# Shaping a minibinder against a plant glycosyltransferase

A lysine stands on a strand of the fabid UDP-glycosyltransferase 87A2-like protein, placing a positive charge beside a stretch of largely hydrophobic side chains. A 90-residue minibinder was modelled against this surface and then altered by successive replacements. All structures and binding outcomes described here were computed, and none was measured.

Target sequence: MNVTRLGNGVCHVVAMPYPGRGHVNPMINFCKILVSKTPNDILITFVVTEEWLGYIGADPKPDAIRFATIPNVVPSERQRAADFPSFYEAVMMKMEAPFERLLDLLEPPPTVIIGCVELRWPIALANRRTIPVKAFWTMSASFCSMLHHL

Starting binder sequence: SNKMMKMFVIILDAIKDDEDITVEDKIDLFSFAGGTDDKKERKEFIKKRLRLINKVIKRAKKIKDKKERKETLKAARELRKMIIEEYKNN

In silico complex, binder last:
Amino acid sequence: MNVTRLGNGVCHVVAMPYPGRGHVNPMINFCKILVSKTPNDILITFVVTEEWLGYIGADPKPDAIRFATIPNVVPSERQRAADFPSFYEAVMMKMEAPFERLLDLLEPPPTVIIGCVELRWPIALANRRTIPVKAFWTMSASFCSMLHHL
Amino acid sequence: SNKMMKMFVIILDAIKDDEDITVEDKIDLFSFAGGTDDKKERKEFIKKRLRLINKVIKRAKKIKDKKERKETLKAARELRKMIIEEYKNN
């Protein structure tokens, strides 16, 4: 979908990060940069769990970025530290359904979905709904290694 | 990481006023090609990103301030190198 068409469409980006500190913060920062460089053309719905919304708190953000929540269907951050395999399994198995229900409620309808490259279910969901989807690389350990070797 | 975000800021600044580059084009430039299993579609997406970054490099060469030009070219060439590597791996 091309937002530069006459008739004035706002590009509604839905961002779905992997729910972890190493993914949420880089994706929020990318969204802030994108908004600052495309004023008046973009609305971002940044999707987090209820728990993560609490961690983010009241930090300043542009008006063009709004948060939306899905229920805490994954273990807490404390439980993640204690049992990462179970946390990872919940992320891959339990977040899609509540995210899909959220998408049905969003106004305006999503123009594009951005998910972390680590999440496969947002890609499958977006394709089923004929919503453009992009994979964003927000976890930087491997990415930073590639940059150092360049 | 802070280095990656700095690269994105520099590149986005270089194209912020280009009326021919859409919001979706800006998103595509920094997106990974993992959004499709179809090899042909992945390669076409990567080619689009290559065209976009080459446009950034062309604009960067015209920047008057020497320090800004050098920083912008470095950032854009680094991203282009990554896009080319992604193409080779698909």

That lysine, target K134, initially formed a salt bridge with binder D28 and lay against binder I27 and F45. The binder's first helix ran along target P26 to K37, its second helix reached across to the target's strands, and the following loop made a backbone hydrogen bond with target A135. Each design was built from, and compared with, the best one so far, called the reference.

## 1. M4W

The M4W variant showed essentially unchanged predicted binding. In the first helix, methionine had grazed target W137, and tryptophan only brushed target M139 and S140. The larger ring apparently found no pocket to fill, and M4 was retained.

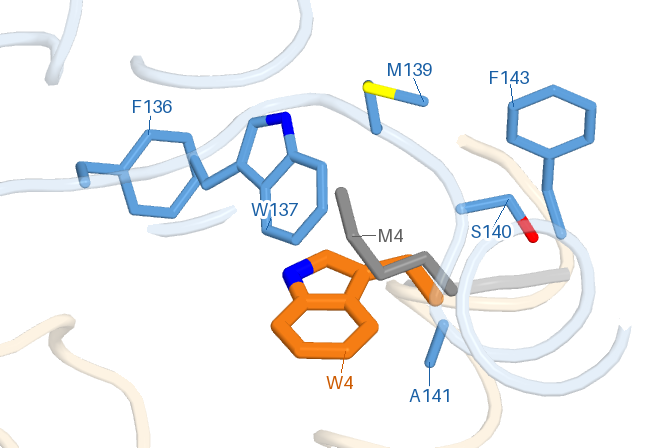
M4W, with the old side chain in gray, the new one in orange, and target residues including W137, M139 and S140 in blue. Dashes in these pictures mark polar contacts in a single prediction; the discussion ignores those that don't recur across predictions.

## 2. M5L/G34D

The predicted effect of M5L/G34D was that binding became neither stronger nor weaker. Leucine preserved the first helix's contacts with target N29, F30 and I33 but lost P26. Loop residue 34 traded a glancing contact with target A135 for one with I123, while binder E24 gained target C11. The reference stood.

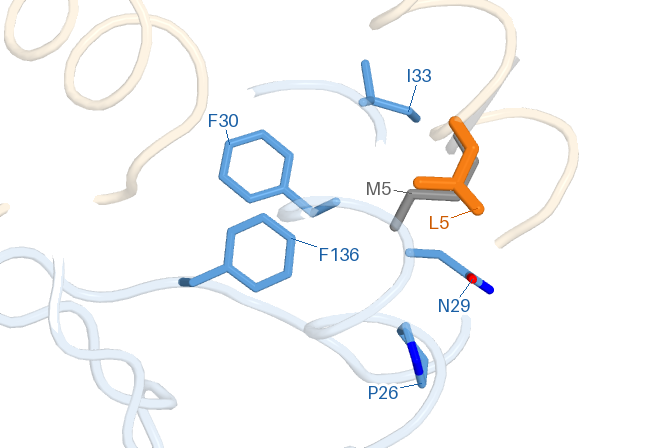
M5L beside target P26, N29, F30 and I33.

## 3. S1I/D13Y

S1I/D13Y seemed to diminish modelled affinity. The terminal serine had scarcely reached target C144, whereas D13, in the first helix, had formed a salt bridge with target K37. Loss of that charge pair was a plausible cause, but the variant could not be placed reliably. It was discarded.

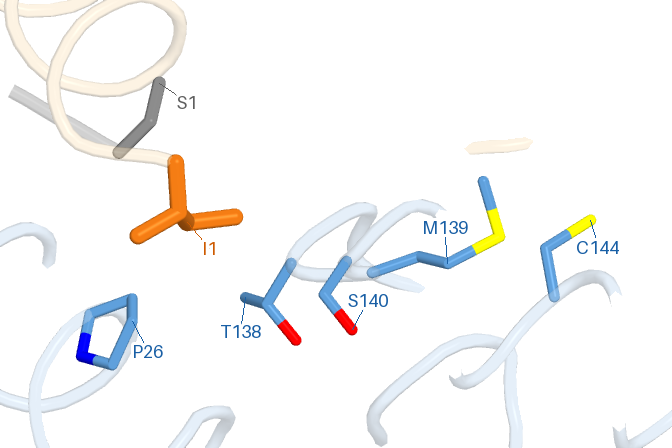
S1I near target M139, S140 and C144.

## 4. D28S/G34S

Following D28S/G34S, the binder was predicted to hold the target more tightly. In the second helix, S28 replaced the salt bridge to target K134 with a hydrogen bond, while the light contact of loop residue 34 moved from target A135 to V133. A hydroxyl costs less to strip of water than a carboxylate, which may have helped, although neither replacement was tested alone. Both entered the reference.

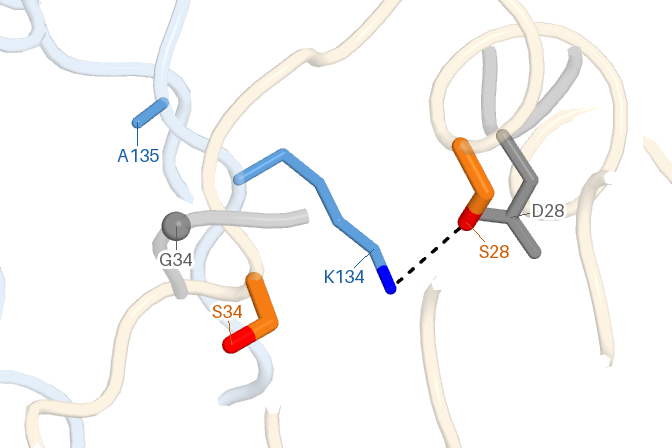
D28S and G34S with target K134 and A135.

## 5. E19L/V23R

For E19L/V23R, the prediction was much poorer binding. Loop residue E19 had no lasting target contact, but V23, in the second helix, had nestled among target C11, T38, D41 and I42. A long, charged arginine probably fitted badly in a space suited to valine. No dependable pose emerged, and the pair was dropped.

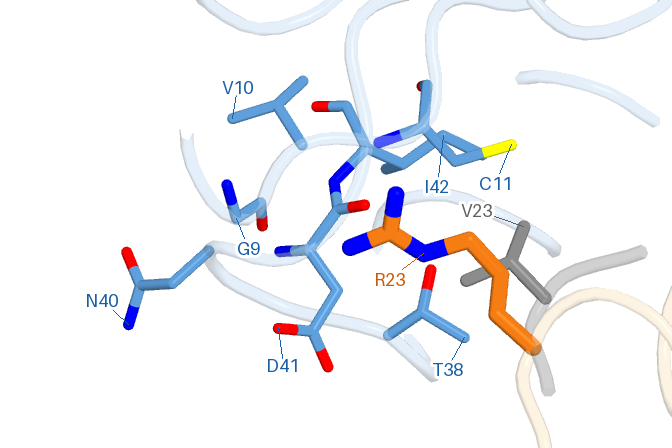
V23R superimposed on the earlier pose, among target C11, T38, D41 and I42.

## 6. D13W

The D13W variant showed greatly reduced predicted binding and was set aside. Its placement was uncertain, but tryptophan could not have reproduced the salt bridge with target K37. This single replacement supported the inference from design 3 that an acid suited the position better than an aromatic ring.

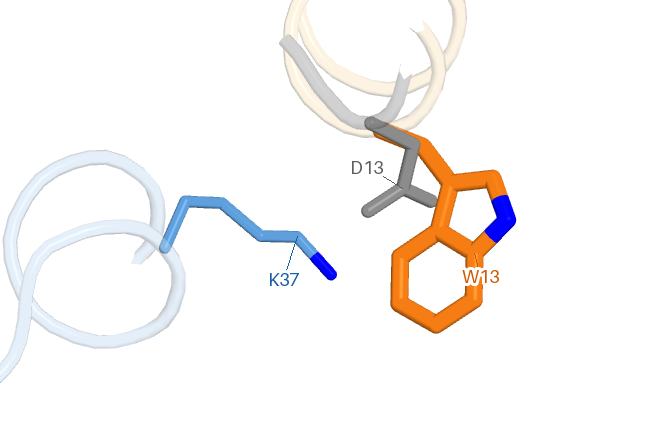
D13W beside target K37.

## 7. F45W

The effect of F45W was weaker predicted binding. Phenylalanine, in the third helix, had rested against target K134, whereas tryptophan made no consistent target contact. The bulkier ring may have been unable to settle in the same space, and F45 stayed.

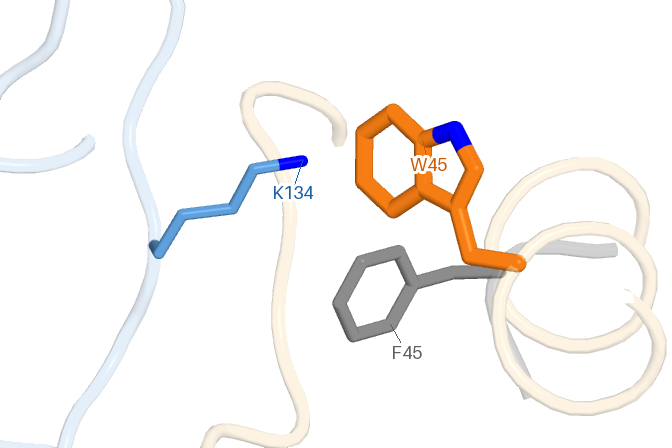
F45W with target K134.

## 8. T22Y/F32K

T22Y/F32K appeared to lower computed affinity. Loop residue 22, previously without a stable partner, now grazed target R5. K32 retained both the backbone hydrogen bond to target A135 and the contact with W137, but the binder shifted, bringing its K26 against target L34 and the K37 backbone. These contacts did not readily explain the decline. Neither replacement was kept.

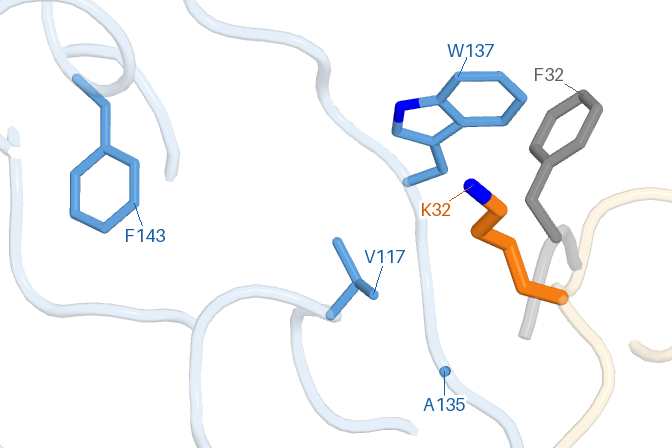
F32K near target V117, A135 and W137.

## 9. M4Q/I27A

After M4Q/I27A, the binder was expected to bind far less tightly. M4 had lain against target M139, and I27 had projected from the second helix among target V13, L34, I114 and K134. Alanine probably left this mostly hydrophobic hollow underfilled, although glutamine may have contributed. The variant lacked a reliable pose and was rejected.

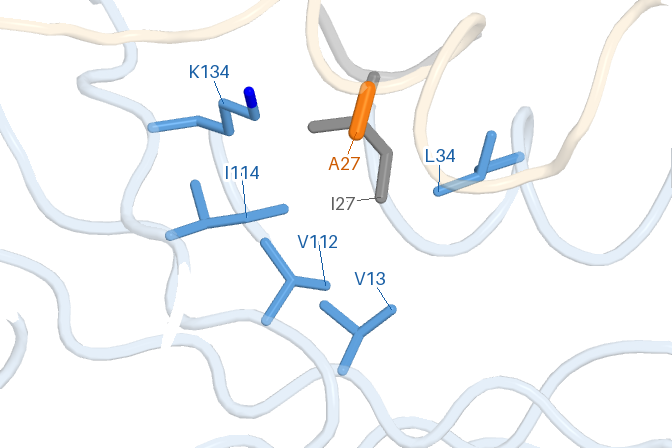
I27A superimposed on the earlier pose, with target V13, L34, I114 and K134.

## 10. F32S/G35W

With F32S/G35W, the prediction was better binding, and the pair joined the reference. Serine gave up the packing against target W137 but kept the backbone hydrogen bond to A135. Where glycine had only skimmed target I123, N127 and V133, tryptophan settled onto V133. This added nonpolar contact may have outweighed the losses, which also included binder M5 against target F30 and binder F45 against target K134.

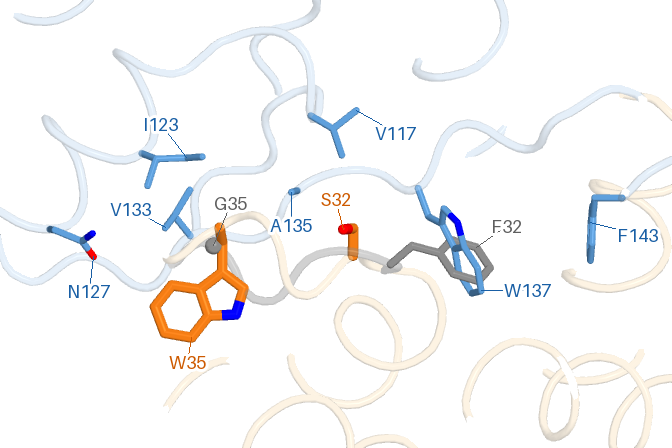
F32S and G35W with target N127, V133, A135 and W137.

## 11. S1V/W35K

The S1V/W35K variant showed sharply reduced binding in the model. The terminal valine gained contact with target S140, but lysine left target V133 and merely brushed R120. As the pose shifted, binder M5 regained target F30 and binder M82 lost target W137. Exchanging a broad ring for a positive charge near an arginine was the likelier liability. The reference was unchanged.

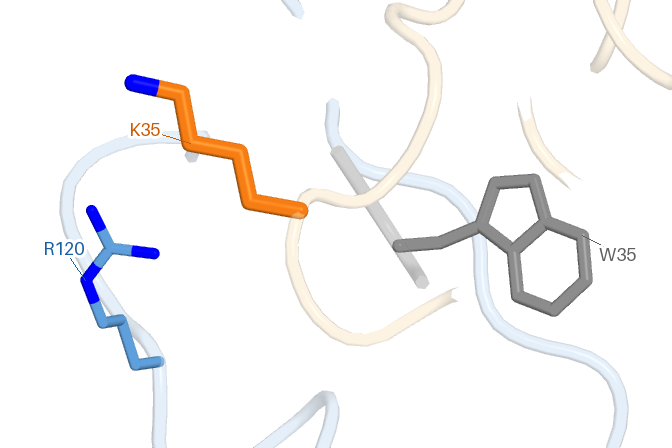
W35K near target R120, with the old binder superimposed on the new pose.

## 12. E24W/I27D

The effect of E24W/I27D was much weaker computed binding. In the second helix, E24 had contacted target P132 and formed a salt bridge with K134, while I27 had occupied the hydrophobic hollow. The pair removed a complementary charge and introduced one among nonpolar groups, and either could have been costly. No trustworthy pose was found, and both were discarded.

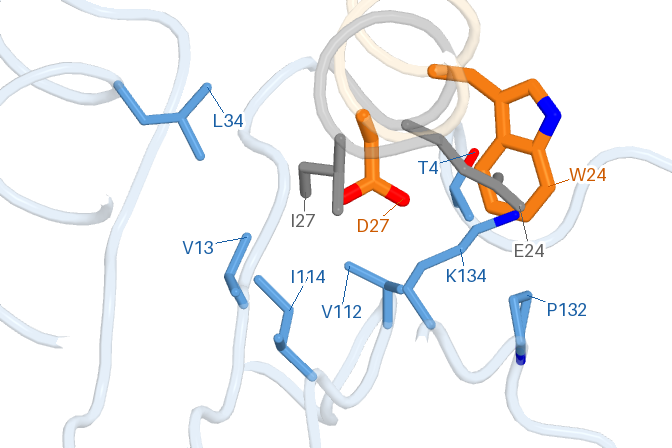
E24W and I27D superimposed on the earlier pose, with target V13, L34, I114, P132 and K134.

## 13. E68K

E68K seemed to enhance predicted affinity and was carried forward. Neither glutamate nor lysine at this fourth-helix position held a steady contact with the target, so the contacts offered no explanation.

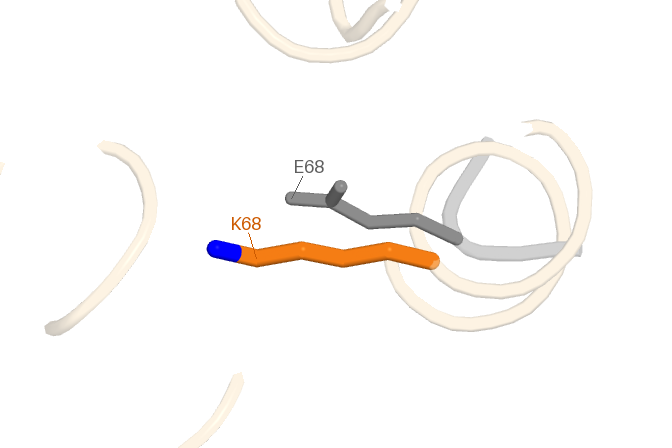
E68K, with no target residue near enough to be drawn.

## 14. M4Q/K26E

Following M4Q/K26E, the modelled binder held the target far less tightly. Residue 4 moved from target T138 to M139. In the second helix, K26 had lain along target L34 and hydrogen-bonded to the K37 backbone, whereas glutamate only grazed target F30 and L34. A carboxylate cannot donate a hydrogen bond as lysine does, which may have mattered. Binder K48 also approached the like-charged target K134. Although binder M7 gained target F143 and L147, the first helix lost packing against target P26 and K37. The pair was dropped.

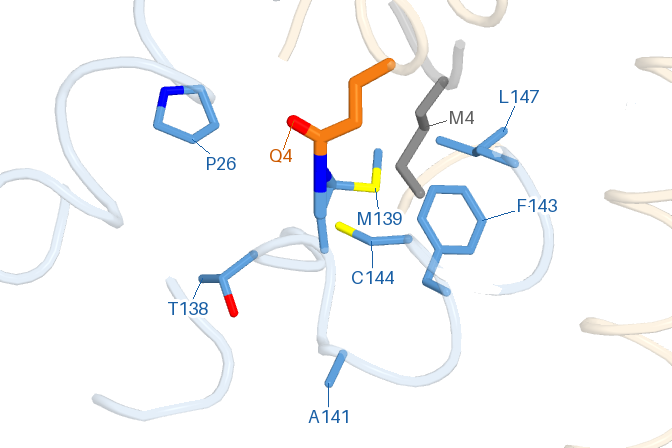
M4Q near target T138, M139, F143 and L147.

## 15. I27D

For I27D alone, the prediction was far worse binding, and I27 was retained. The variant could not be positioned with confidence. Burying a carboxylate against target V13, L34 and I114 would probably be expensive, even with K134 nearby. This replacement could by itself have accounted for the outcome of design 12.

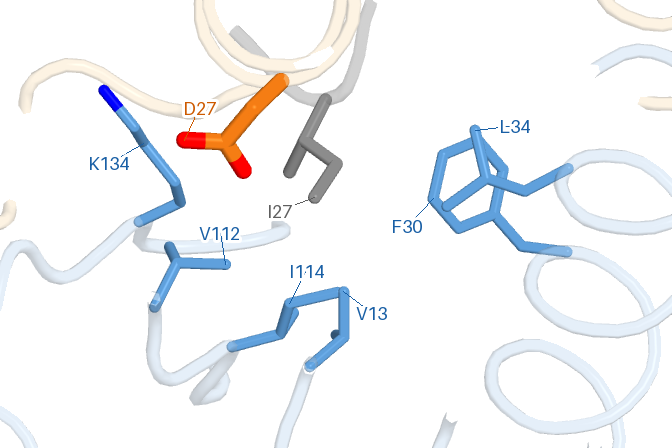
I27D superimposed on the earlier pose, among target V13, L34, I114 and K134.

## 16. M5I/K26E

The M5I/K26E variant showed greatly reduced computed binding, had no reliable pose and was rejected. M5 had packed against target P26, N29 and I33, and K26 had engaged target L34 and the K37 backbone. Its recurrence from design 14 made K26E the main suspect, although branched isoleucine might also have fitted poorly.

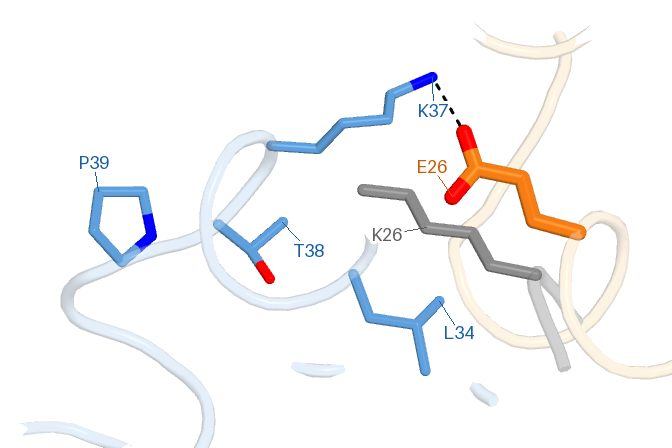
K26E beside target L34, K37 and T38.

## 17. S32I/W35G

The likely effect of S32I/W35G was weaker predicted binding. Isoleucine added packing against target V117 and W137 and preserved the backbone bond to A135. Glycine made a backbone hydrogen bond to target N127 but surrendered the contact with V133. The gains apparently could not make up for the missing ring, and the reference stood.

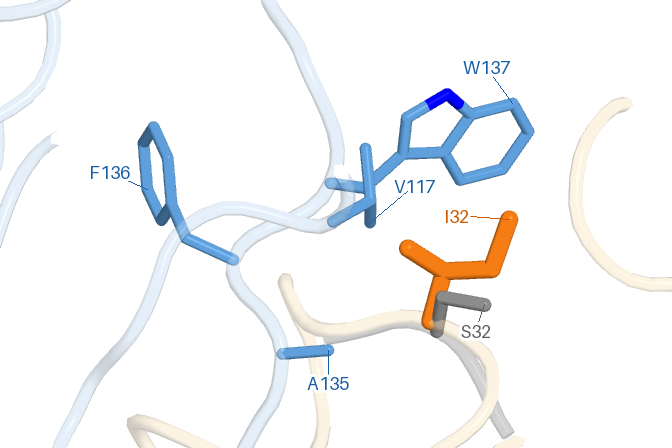
S32I with target V117, A135 and W137.

## 18. M4L/M82E

M4L/M82E seemed to raise modelled affinity, and both replacements were kept. Leucine left target T138 and lightly touched F143 and L147, while E82, in the fourth helix, lay against target W137 as methionine had. Binder M7 gained target F143, binder I27 gained target F30, and binder E24 exchanged its packing and salt bridge with target K134 for contact with V112. The benefit may have come from this redistribution, but could not be assigned to either replacement.

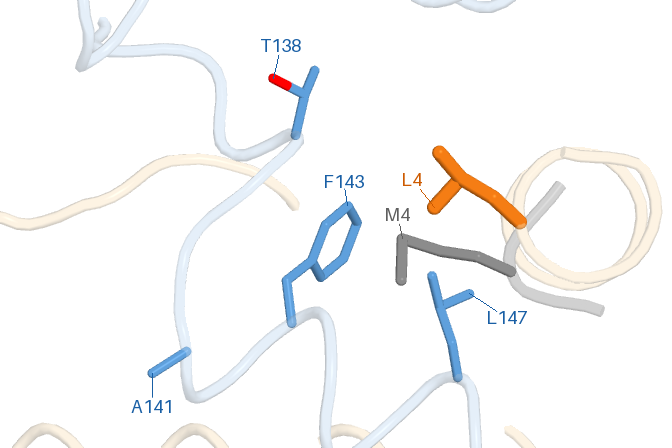
M4L near target T138, F143 and L147.

## What the target asks of a binder

Design 18 was the best overall, carrying M4L/D28S/F32S/G34S/G35W/E68K/M82E. It was predicted to bind far better than the starting binder, with a confidently modelled interface.

Final binder sequence: SNKLMKMFVIILDAIKDDEDITVEDKISLFSSASWTDDKKERKEFIKKRLRLINKVIKRAKKIKDKKKRKETLKAARELRKEIIEEYKNN

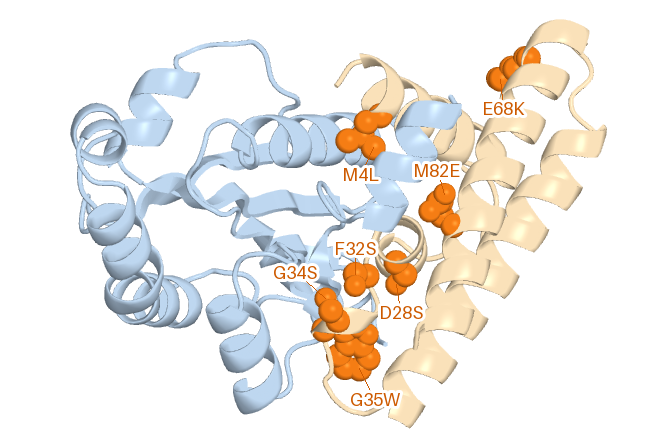
The final complex, with the target in pale blue, the binder in pale orange and side chains that differ from the start as orange spheres.

The predictions favored a hydrophobic center, with binder I27 among target V13, L34 and I114, and a compact V23 against target C11 and I42. Binder M5, F8 and V9 covered the target helix around I33, and leucine was tolerated at position 5. At the rim, the predictions favored an acid at binder position 13 for the side chain of target K37, and lysine at 26 for its backbone. Serine at binder position 28 sufficed as a partner for target K134.

In the binder's loop, the favored combination was tryptophan at 35, covering target V133, with serine at 32, whose backbone bond to target A135 survived every side chain tried. Lysine at binder position 68 was also preferred, for no evident structural reason.

The clearest things to avoid in the binder were aspartate at 27 and tryptophan at 13 or 45, each tested alone. Paired replacements also argued against alanine at 27, arginine at 23, glutamate at 26 and removal of the ring at 35.